Designing a minibinder against an Allokutzneria acyl carrier protein

A protein surface that mixes exposed hydrophobic side chains with charged and polar ones poses a double problem: a binder has to cover the greasy parts while leaving every polar group with a partner or access to water. The target here, an acyl carrier protein from Allokutzneria, presented such a surface, mostly on helices. Nothing was measured at the bench, and every structure and effect described came from a computational prediction.

Target sequence, possibly one domain of a larger protein: MSWGAEVDAHVVPAEAGGNSQEFDLEEVMGHLREVWSEVLGHADFDNGTNFFEVGGHSVKATSMLIKLRRRVGALLPVREVFDHPTIQGLAVLVQNRIAASGSVSGPRPGRS

Starting binder, 73 residues: NNKKNKLKEEEDEEIKAINASDFENEEEIRLYIDSLKEVIKKYGKDPKFKKDVKNAKKLIKKLEKILKEFKKQ

The predicted pose of the binder on its target:
Amino acid sequence: MSWGAEVDAHVVPAEAGGNSQEFDLEEVMGHLREVWSEVLGHADFDNGTNFFEVGGHSVKATSMLIKLRRRVGALLPVREVFDHPTIQGLAVLVQNRIAASGSVSGPRPGRS
Amino acid sequence: NNKKNKLKEEEDEEIKAINASDFENEEEIRLYIDSLKEVIKKYGKDPKFKKDVKNAKKLIKKLEKILKEFKKQ
């Protein structure tokens, strides 16, 4: 009882909690599952399945990222799919991209 | 077997299905070109990824053509 209020699923942010972004991790994984089903043509996988073991390849990885961008707005390099070939791993990367673009503008990364 | 032939045909058709209208800006296209080149560099010596590397090269050529079309807009 006493620990439930502080260990809520959010980090203590000033505005709306840790999941105040448009897409928290669970939502990102949901989008990834949908996009994977579209490009693979089946749904025989889970969040830990390797994309390249269930019919994935470099062209489908690119198409998957194009479709993902339309859903969540994050741009990922194709290499990240090869380095992190699971929904669970990709979702973290996507969430970090969304958080960096939508959260506090701390140090300006790149200024370009 | 027909599964092997279907995989090759699907990859070529998947490349053909990518068009300029799929992209919002030139930077998106350049990101994919550059990262596909990184895949070729990192995985090009690994025989497990031989097919992926070949397809990545084909896709880069397609994306470079799309990039030219995008620049004319």
């Amino acid at each position: 009882m006493s620990w439930g209020a502080e260990v809520d699923a959010h980090v203590v942010p000033a505005e709306a909690g840790g999941n105040s972004q448009e897409f928290d991790l669970e939502e990102v994984m949901g989008h990834l599952r949908e996009v994977w089903s579209e490009v693979l043509g089946h749904a025989d996988f889970d969040n830990g399945t390797n994309f390249f073991e269930v019919g994935g390849h470099s062209v489908k990885a690119t198409s998957m990222l194009i479709k993902l961008r339309r859903r969540v707005g994050a741009l990922l390099p194709v290499r990240e799919v090869f380095d992190h070939p699971t929904i669970q791993g990709l979702a973290v990367l996507v969430q970090n991209r969304i958080a960096a673009s939508g959260s506090v503008s701390g140090p300006r990364p790149g200024r370009s | 077997n027909n599964k092997k032939n279907k995989l090759k045909e699907e990859e070529d058709e998947e490349i053909k299905a990518i068009n300029a209208s799929d992209f919002e800006n030139e930077e998106e296209i350049r990101l994919y070109i550059d990262s596909l080149k990184e895949v070729i560099k990192k995985y090009g010596k690994d025989p497990k990824f031989k097919k992926d590397v070949k397809n990545a090269k084909k896709l880069i050529k397609k994306l470079e053509k799309i990039l030219k079309e995008f620049k004319k807009q």

In the starting model, the binder's first helix lay against target H57, V59 and K60. Its second helix ran from target I66 and R69 across V78 to F82 and D83, and its third met the region around target S58. Each mutant was built from and compared with the best design so far, called the parent sequence.

The first mutant, E14D/E24D, left predicted affinity about the same. Both changes shortened an acidic side chain by one carbon. In helix 1, D14 gave up the salt bridge to target K60 but hydrogen bonded to H57 and touched V59, while the loop residue D24 lost its bridge to target R69. The new contacts may have offset the losses, or the bridges may have been worth little. The parent sequence was kept.

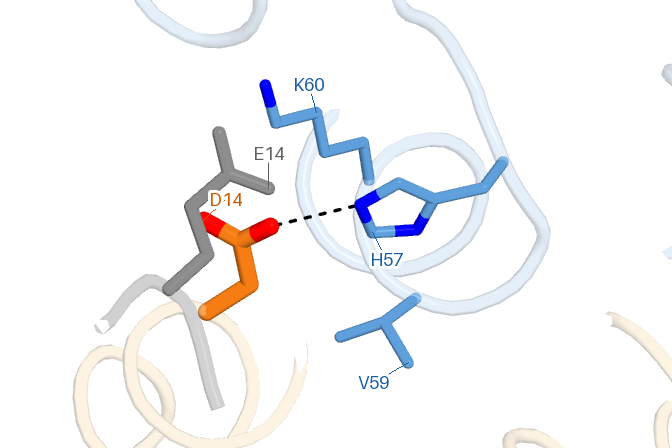
E14D beside target H57, V59 and K60, with the old side chain in gray, the new one in orange and target residues in blue. In every panel, a dashed line is a polar contact in that particular model; the text counts only contacts that most of the models share.

Y32W/Y43E was predicted to bind more weakly and was dropped. In helix 2, tryptophan at 32 extended the tyrosine's contacts with target L65 and I66 to L75, P77 and V78. Glutamate at 43 still touched target F82 but lost the hydrogen bond to D83, and binder K42 lost its salt bridge to D83 too. Placing an acid near that aspartate was plausibly costly, though neither change was tested alone.

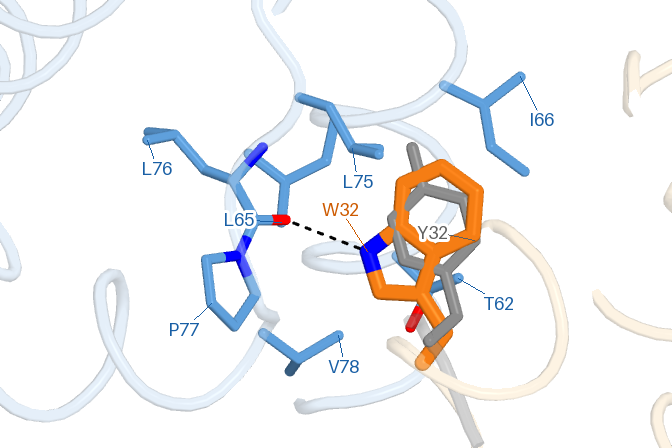
Y32W with target L65, I66, L75, P77 and V78.

With I18F, predicted affinity increased. The isoleucine, in the loop after helix 1, had only grazed target S63, whereas phenylalanine lay across V59, T62, S63 and I66. The broad ring probably covered a partly hydrophobic helix face that the smaller side chain could not reach. Among other shifts, binder D22 gained a salt bridge to target R70. This mutant became the parent sequence.

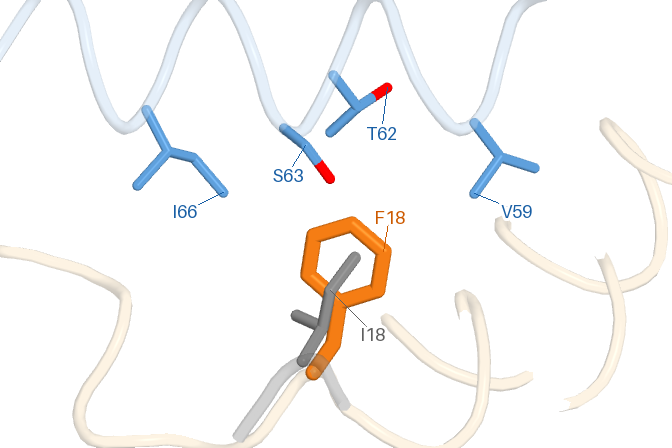
I18F with target V59, T62, S63 and I66.

At the same position, F18Q was disfavored by the calculation. Glutamine hydrogen bonded to target S63 but gave up the ring's packing, and the bridge from binder D22 to target R70 disappeared. A hydrogen bond that water could also supply was apparently a poor exchange for buried nonpolar surface, so F18 stayed.

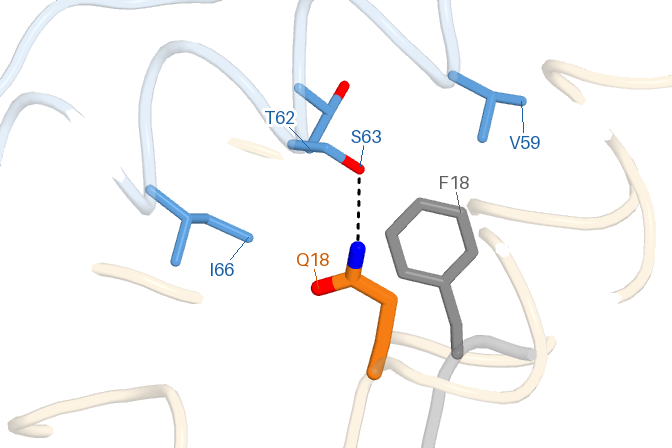
F18Q with target V59, T62, S63 and I66.

For F49W/D52E, predicted binding was weaker, and neither change was kept. Tryptophan at loop position 49 touched target F52 and F82, just as phenylalanine had. In helix 3, D52 had hydrogen bonded to both the backbone and the side chain of target S58; the longer glutamate kept backbone bonding but lost the side-chain bond. A poorer fit at the serine was one possible cause, but the larger ring could also have contributed.

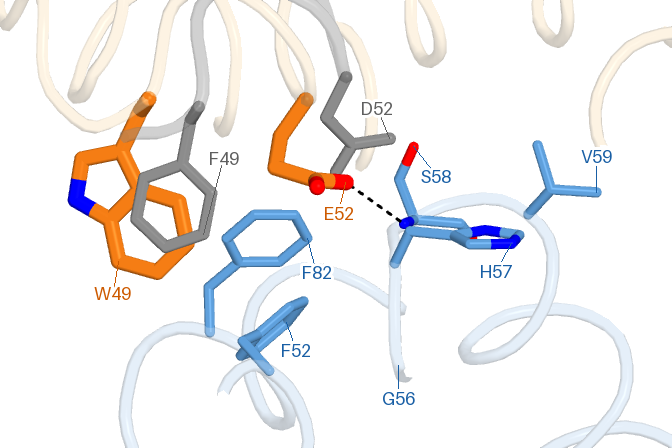
F49W and D52E with target F52, H57, S58 and F82.

L59Y made predicted affinity fall. Tyrosine at this helix 3 position met the same target residues as leucine, V59 and T62, while binder F18 lost its contact with T62. The bulkier side chain may have crowded the phenylalanine without adding useful packing of its own. Leucine was retained.

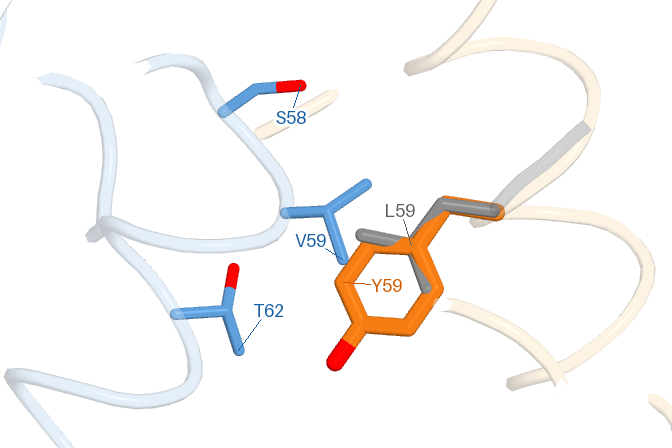
L59Y with target S58, V59 and T62.

L31P/L59H was predicted to bind far more weakly and was discarded. Proline at 31 kept the leucine's contact with target L75 but lost P77, and nearby binder E28 lost touch with L75. Histidine at 59 still met target V59 and T62, though with a more polar ring. Proline lacks the amide hydrogen needed for helical hydrogen bonding, so distortion of helix 2 was a reasonable suspect, but the two effects could not be separated.

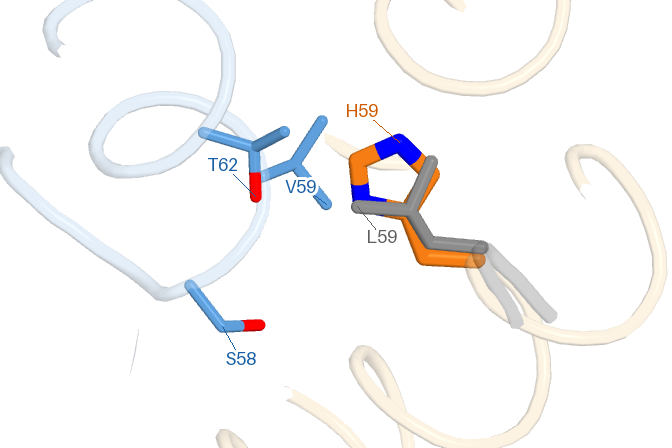
L59H with target S58, V59 and T62.

With F23N, predicted affinity fell sharply. The loop phenylalanine had rested on target I66, whereas asparagine merely brushed R69 and R70. Binder Y32 also lost its contact with target L65. So large an effect suggested that F23 both covered I66 and supported neighboring binder side chains, a reminder that a residue with few target contacts can still matter. F23 stayed.

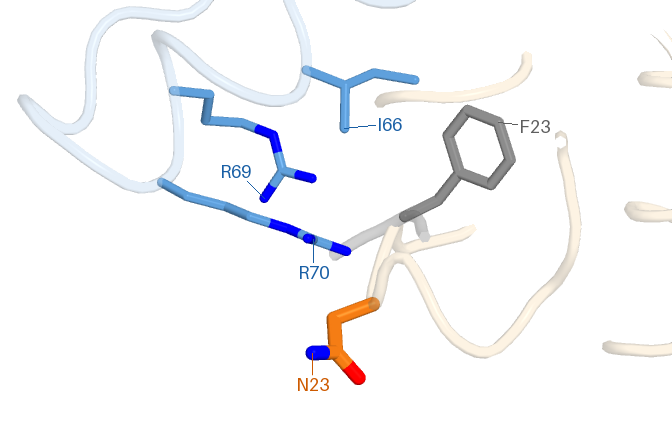
F23N with target I66, R69 and R70.

F49M made no appreciable difference to predicted binding, and the parent sequence stood. Methionine held the contact with target F82 and lost the one with target F52. A flexible hydrophobic side chain against F82 seemed sufficient here.

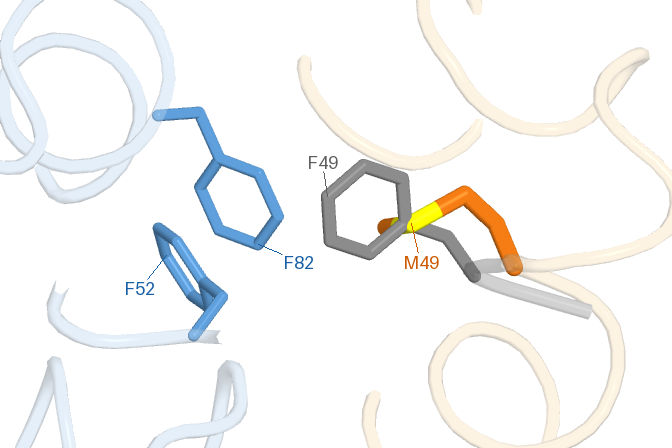
F49M with target F52 and F82.

E11V/A56M was favored by the calculation. In helix 1, valine gave up the glutamate's hydrogen bond to target H57 but stayed against that residue and added V59. In helix 3, alanine had scarcely reached target S58, while methionine lay against both S58 and F82. Each change added nonpolar contact, and either or both could have produced the gain. The pair joined F18 in the parent sequence.

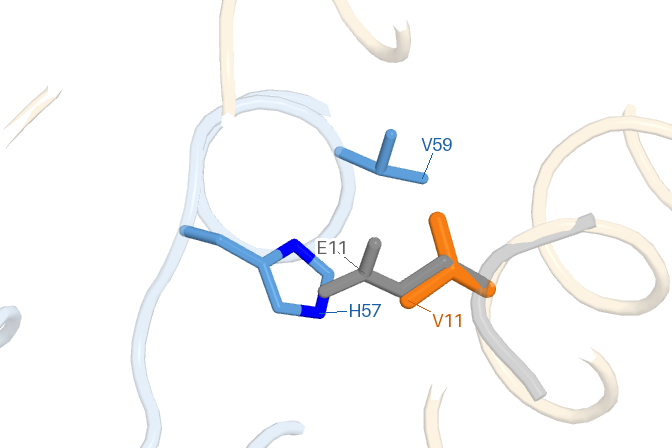
E11V with target H57 and V59.

For L31F/D52S, predicted affinity decreased, and the mutant was set aside. Phenylalanine at 31 added target L76 to the leucine's contacts with L75 and P77, but binder E28 lost L75. Serine at 52 made only a backbone hydrogen bond to target S58, in place of the aspartate's bonds to S58 and packing against H57 and S58. This mutant alone could not show which change was responsible.

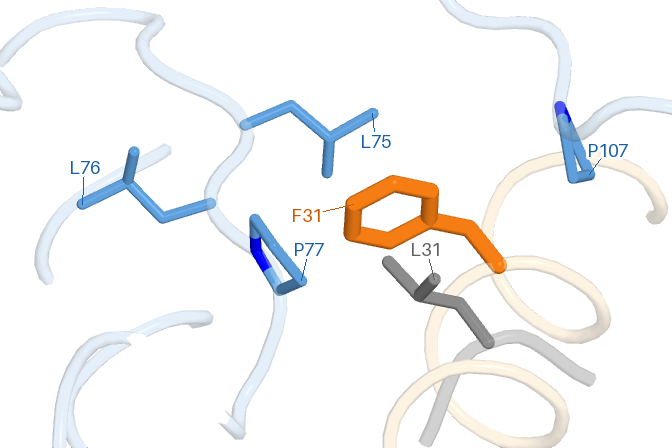
L31F, from L31F/D52S, with target L75, L76 and P77.

L31F by itself was also predicted to bind more weakly and was not kept. The ring again reached target L76, while binder E28, D22 and V11 lost contacts with target L75, R69 and V59, respectively. Its bulk may have shifted the way the binder sat, costing more elsewhere than it gained locally.

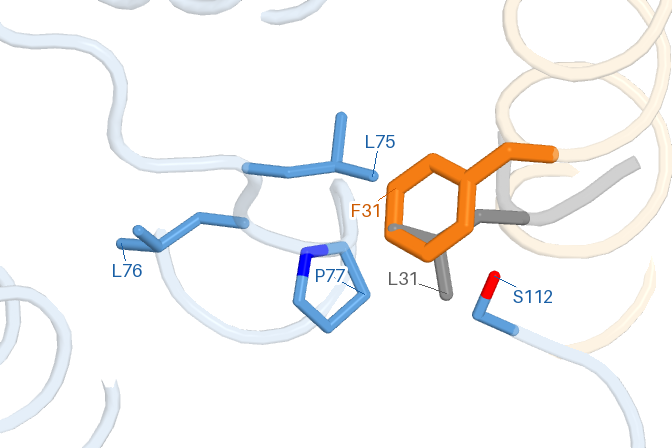
L31F alone with target L75, L76 and P77.

K42R left predicted affinity essentially level. Like lysine, arginine in this helix 2 position formed a salt bridge with target D83 while lying near the positive charge of target R79. The balance of attraction and repulsion was presumably similar, and lysine remained.

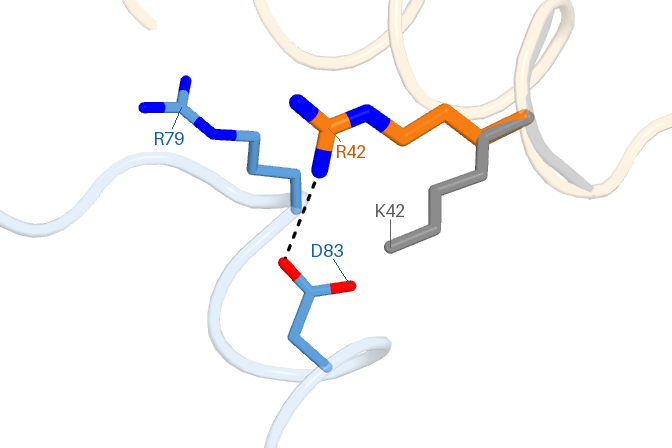
K42R with target R79 and D83.

E24M/E28D was neither favored nor disfavored, so the parent sequence was unchanged. Methionine at 24 lay along target R69, which the glutamate had hardly touched in this parent. Aspartate at 28 preserved the salt bridge to target R69 and the contact with L75 but no longer packed against R69, and binder Y32 lost target T62 and L65. Small gains and losses may have cancelled.

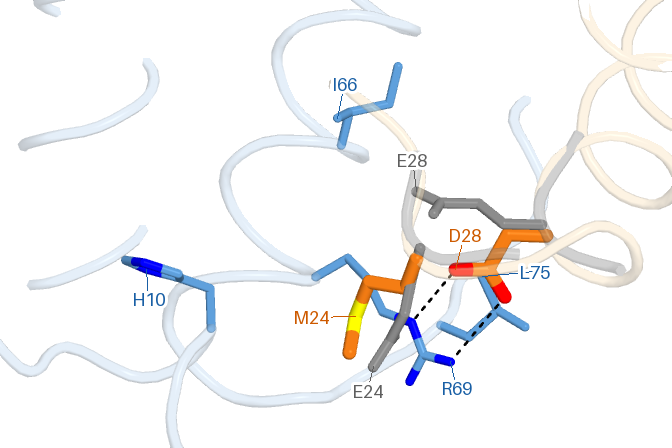
E24M and E28D with target I66, R69 and L75.

With E24D/L31F, predicted binding was weaker, and the pair was dropped. D24 formed salt bridges to target R69 and R70, while F31 once more added target L76 as binder E28 lost L75. Since L31F alone had been disfavored and E24D had appeared in a neutral mutant, the phenylalanine was the likelier cause, and the new bridges did not rescue it.

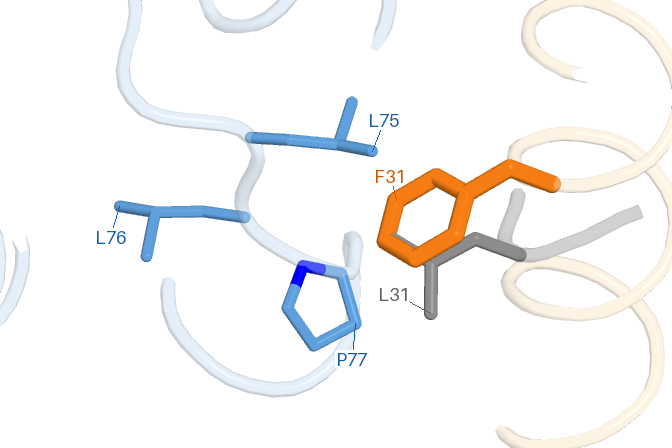
L31F, from E24D/L31F, with target L75, L76 and P77.

D52S alone brought a large decrease in predicted affinity and was rejected. Serine made only glancing contact with target S58, losing the aspartate's hydrogen bonds there and its contact with target H57. S58 lies at the start of a helix, where exposed backbone amides and a hydroxyl suit a carboxylate well. The milder fall for L31F/D52S may have reflected the backbone hydrogen bond present in that mutant, though the contacts did not explain why it formed only there.

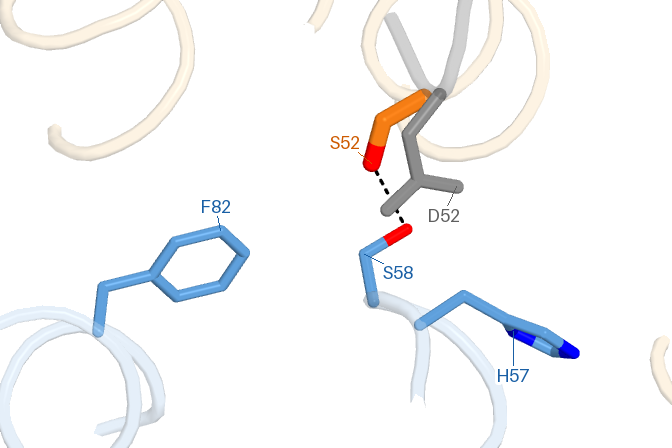
D52S with target H57, S58 and F82.

D52N was disfavored as well, and aspartate stayed. Asparagine is nearly the same size but uncharged, and it too lost the hydrogen bonds and hardly reached target S58. Binder M56 and V11 also lost target F82 and V59, respectively. This suggested that the charge mattered as well as the shape.

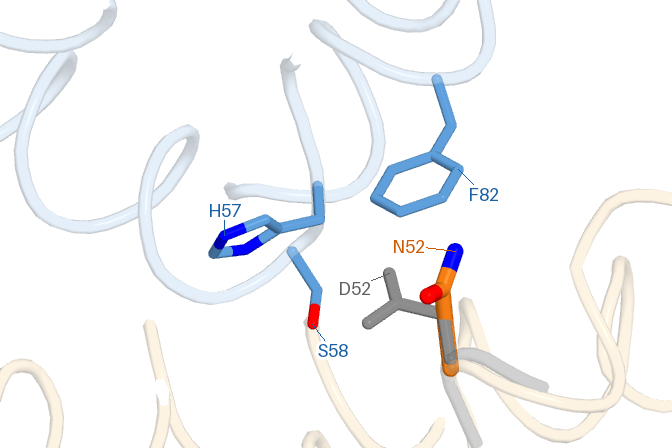
D52N with target H57, S58 and F82.

The best design overall was E11V/I18F/A56M. It was predicted to bind far more tightly than the starting binder, and its interface was modelled with confidence.

Final binder: NNKKNKLKEEVDEEIKAFNASDFENEEEIRLYIDSLKEVIKKYGKDPKFKKDVKNMKKLIKKLEKILKEFKKQ

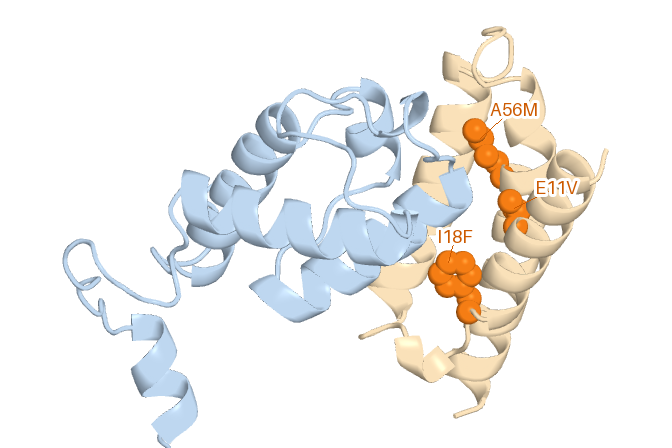
The final complex, with the target in pale blue, the binder in pale orange and the side chains changed by E11V/I18F/A56M as orange spheres.

Against this target, the predictions favored hydrophobic cover of the helix face from V59 to I66, supplied by binder F18 and F23, with leucine preferred to tyrosine at binder position 59. They favored aspartate at binder position 52 as a polar anchor on target S58, and leucine at 31 against target L75 and P77. Binder V11 and M56 were favored as a pair, reaching target V59 and F82. Binder Y32 and Y43 also lay in the interface, although they were only tested together.

The calculation tolerated either lysine or arginine at binder position 42, phenylalanine or methionine at 49, and some variation at the acidic positions 14, 24 and 28, with no gain from any of these. It disfavored polar replacements for the rings at 18 and 23, aromatic bulk at 31 or 59, loss of the carboxylate at 52 and, probably, proline within helix 2. Larger side chains appeared in favored mutants only where the old residue had fallen short of the target surface.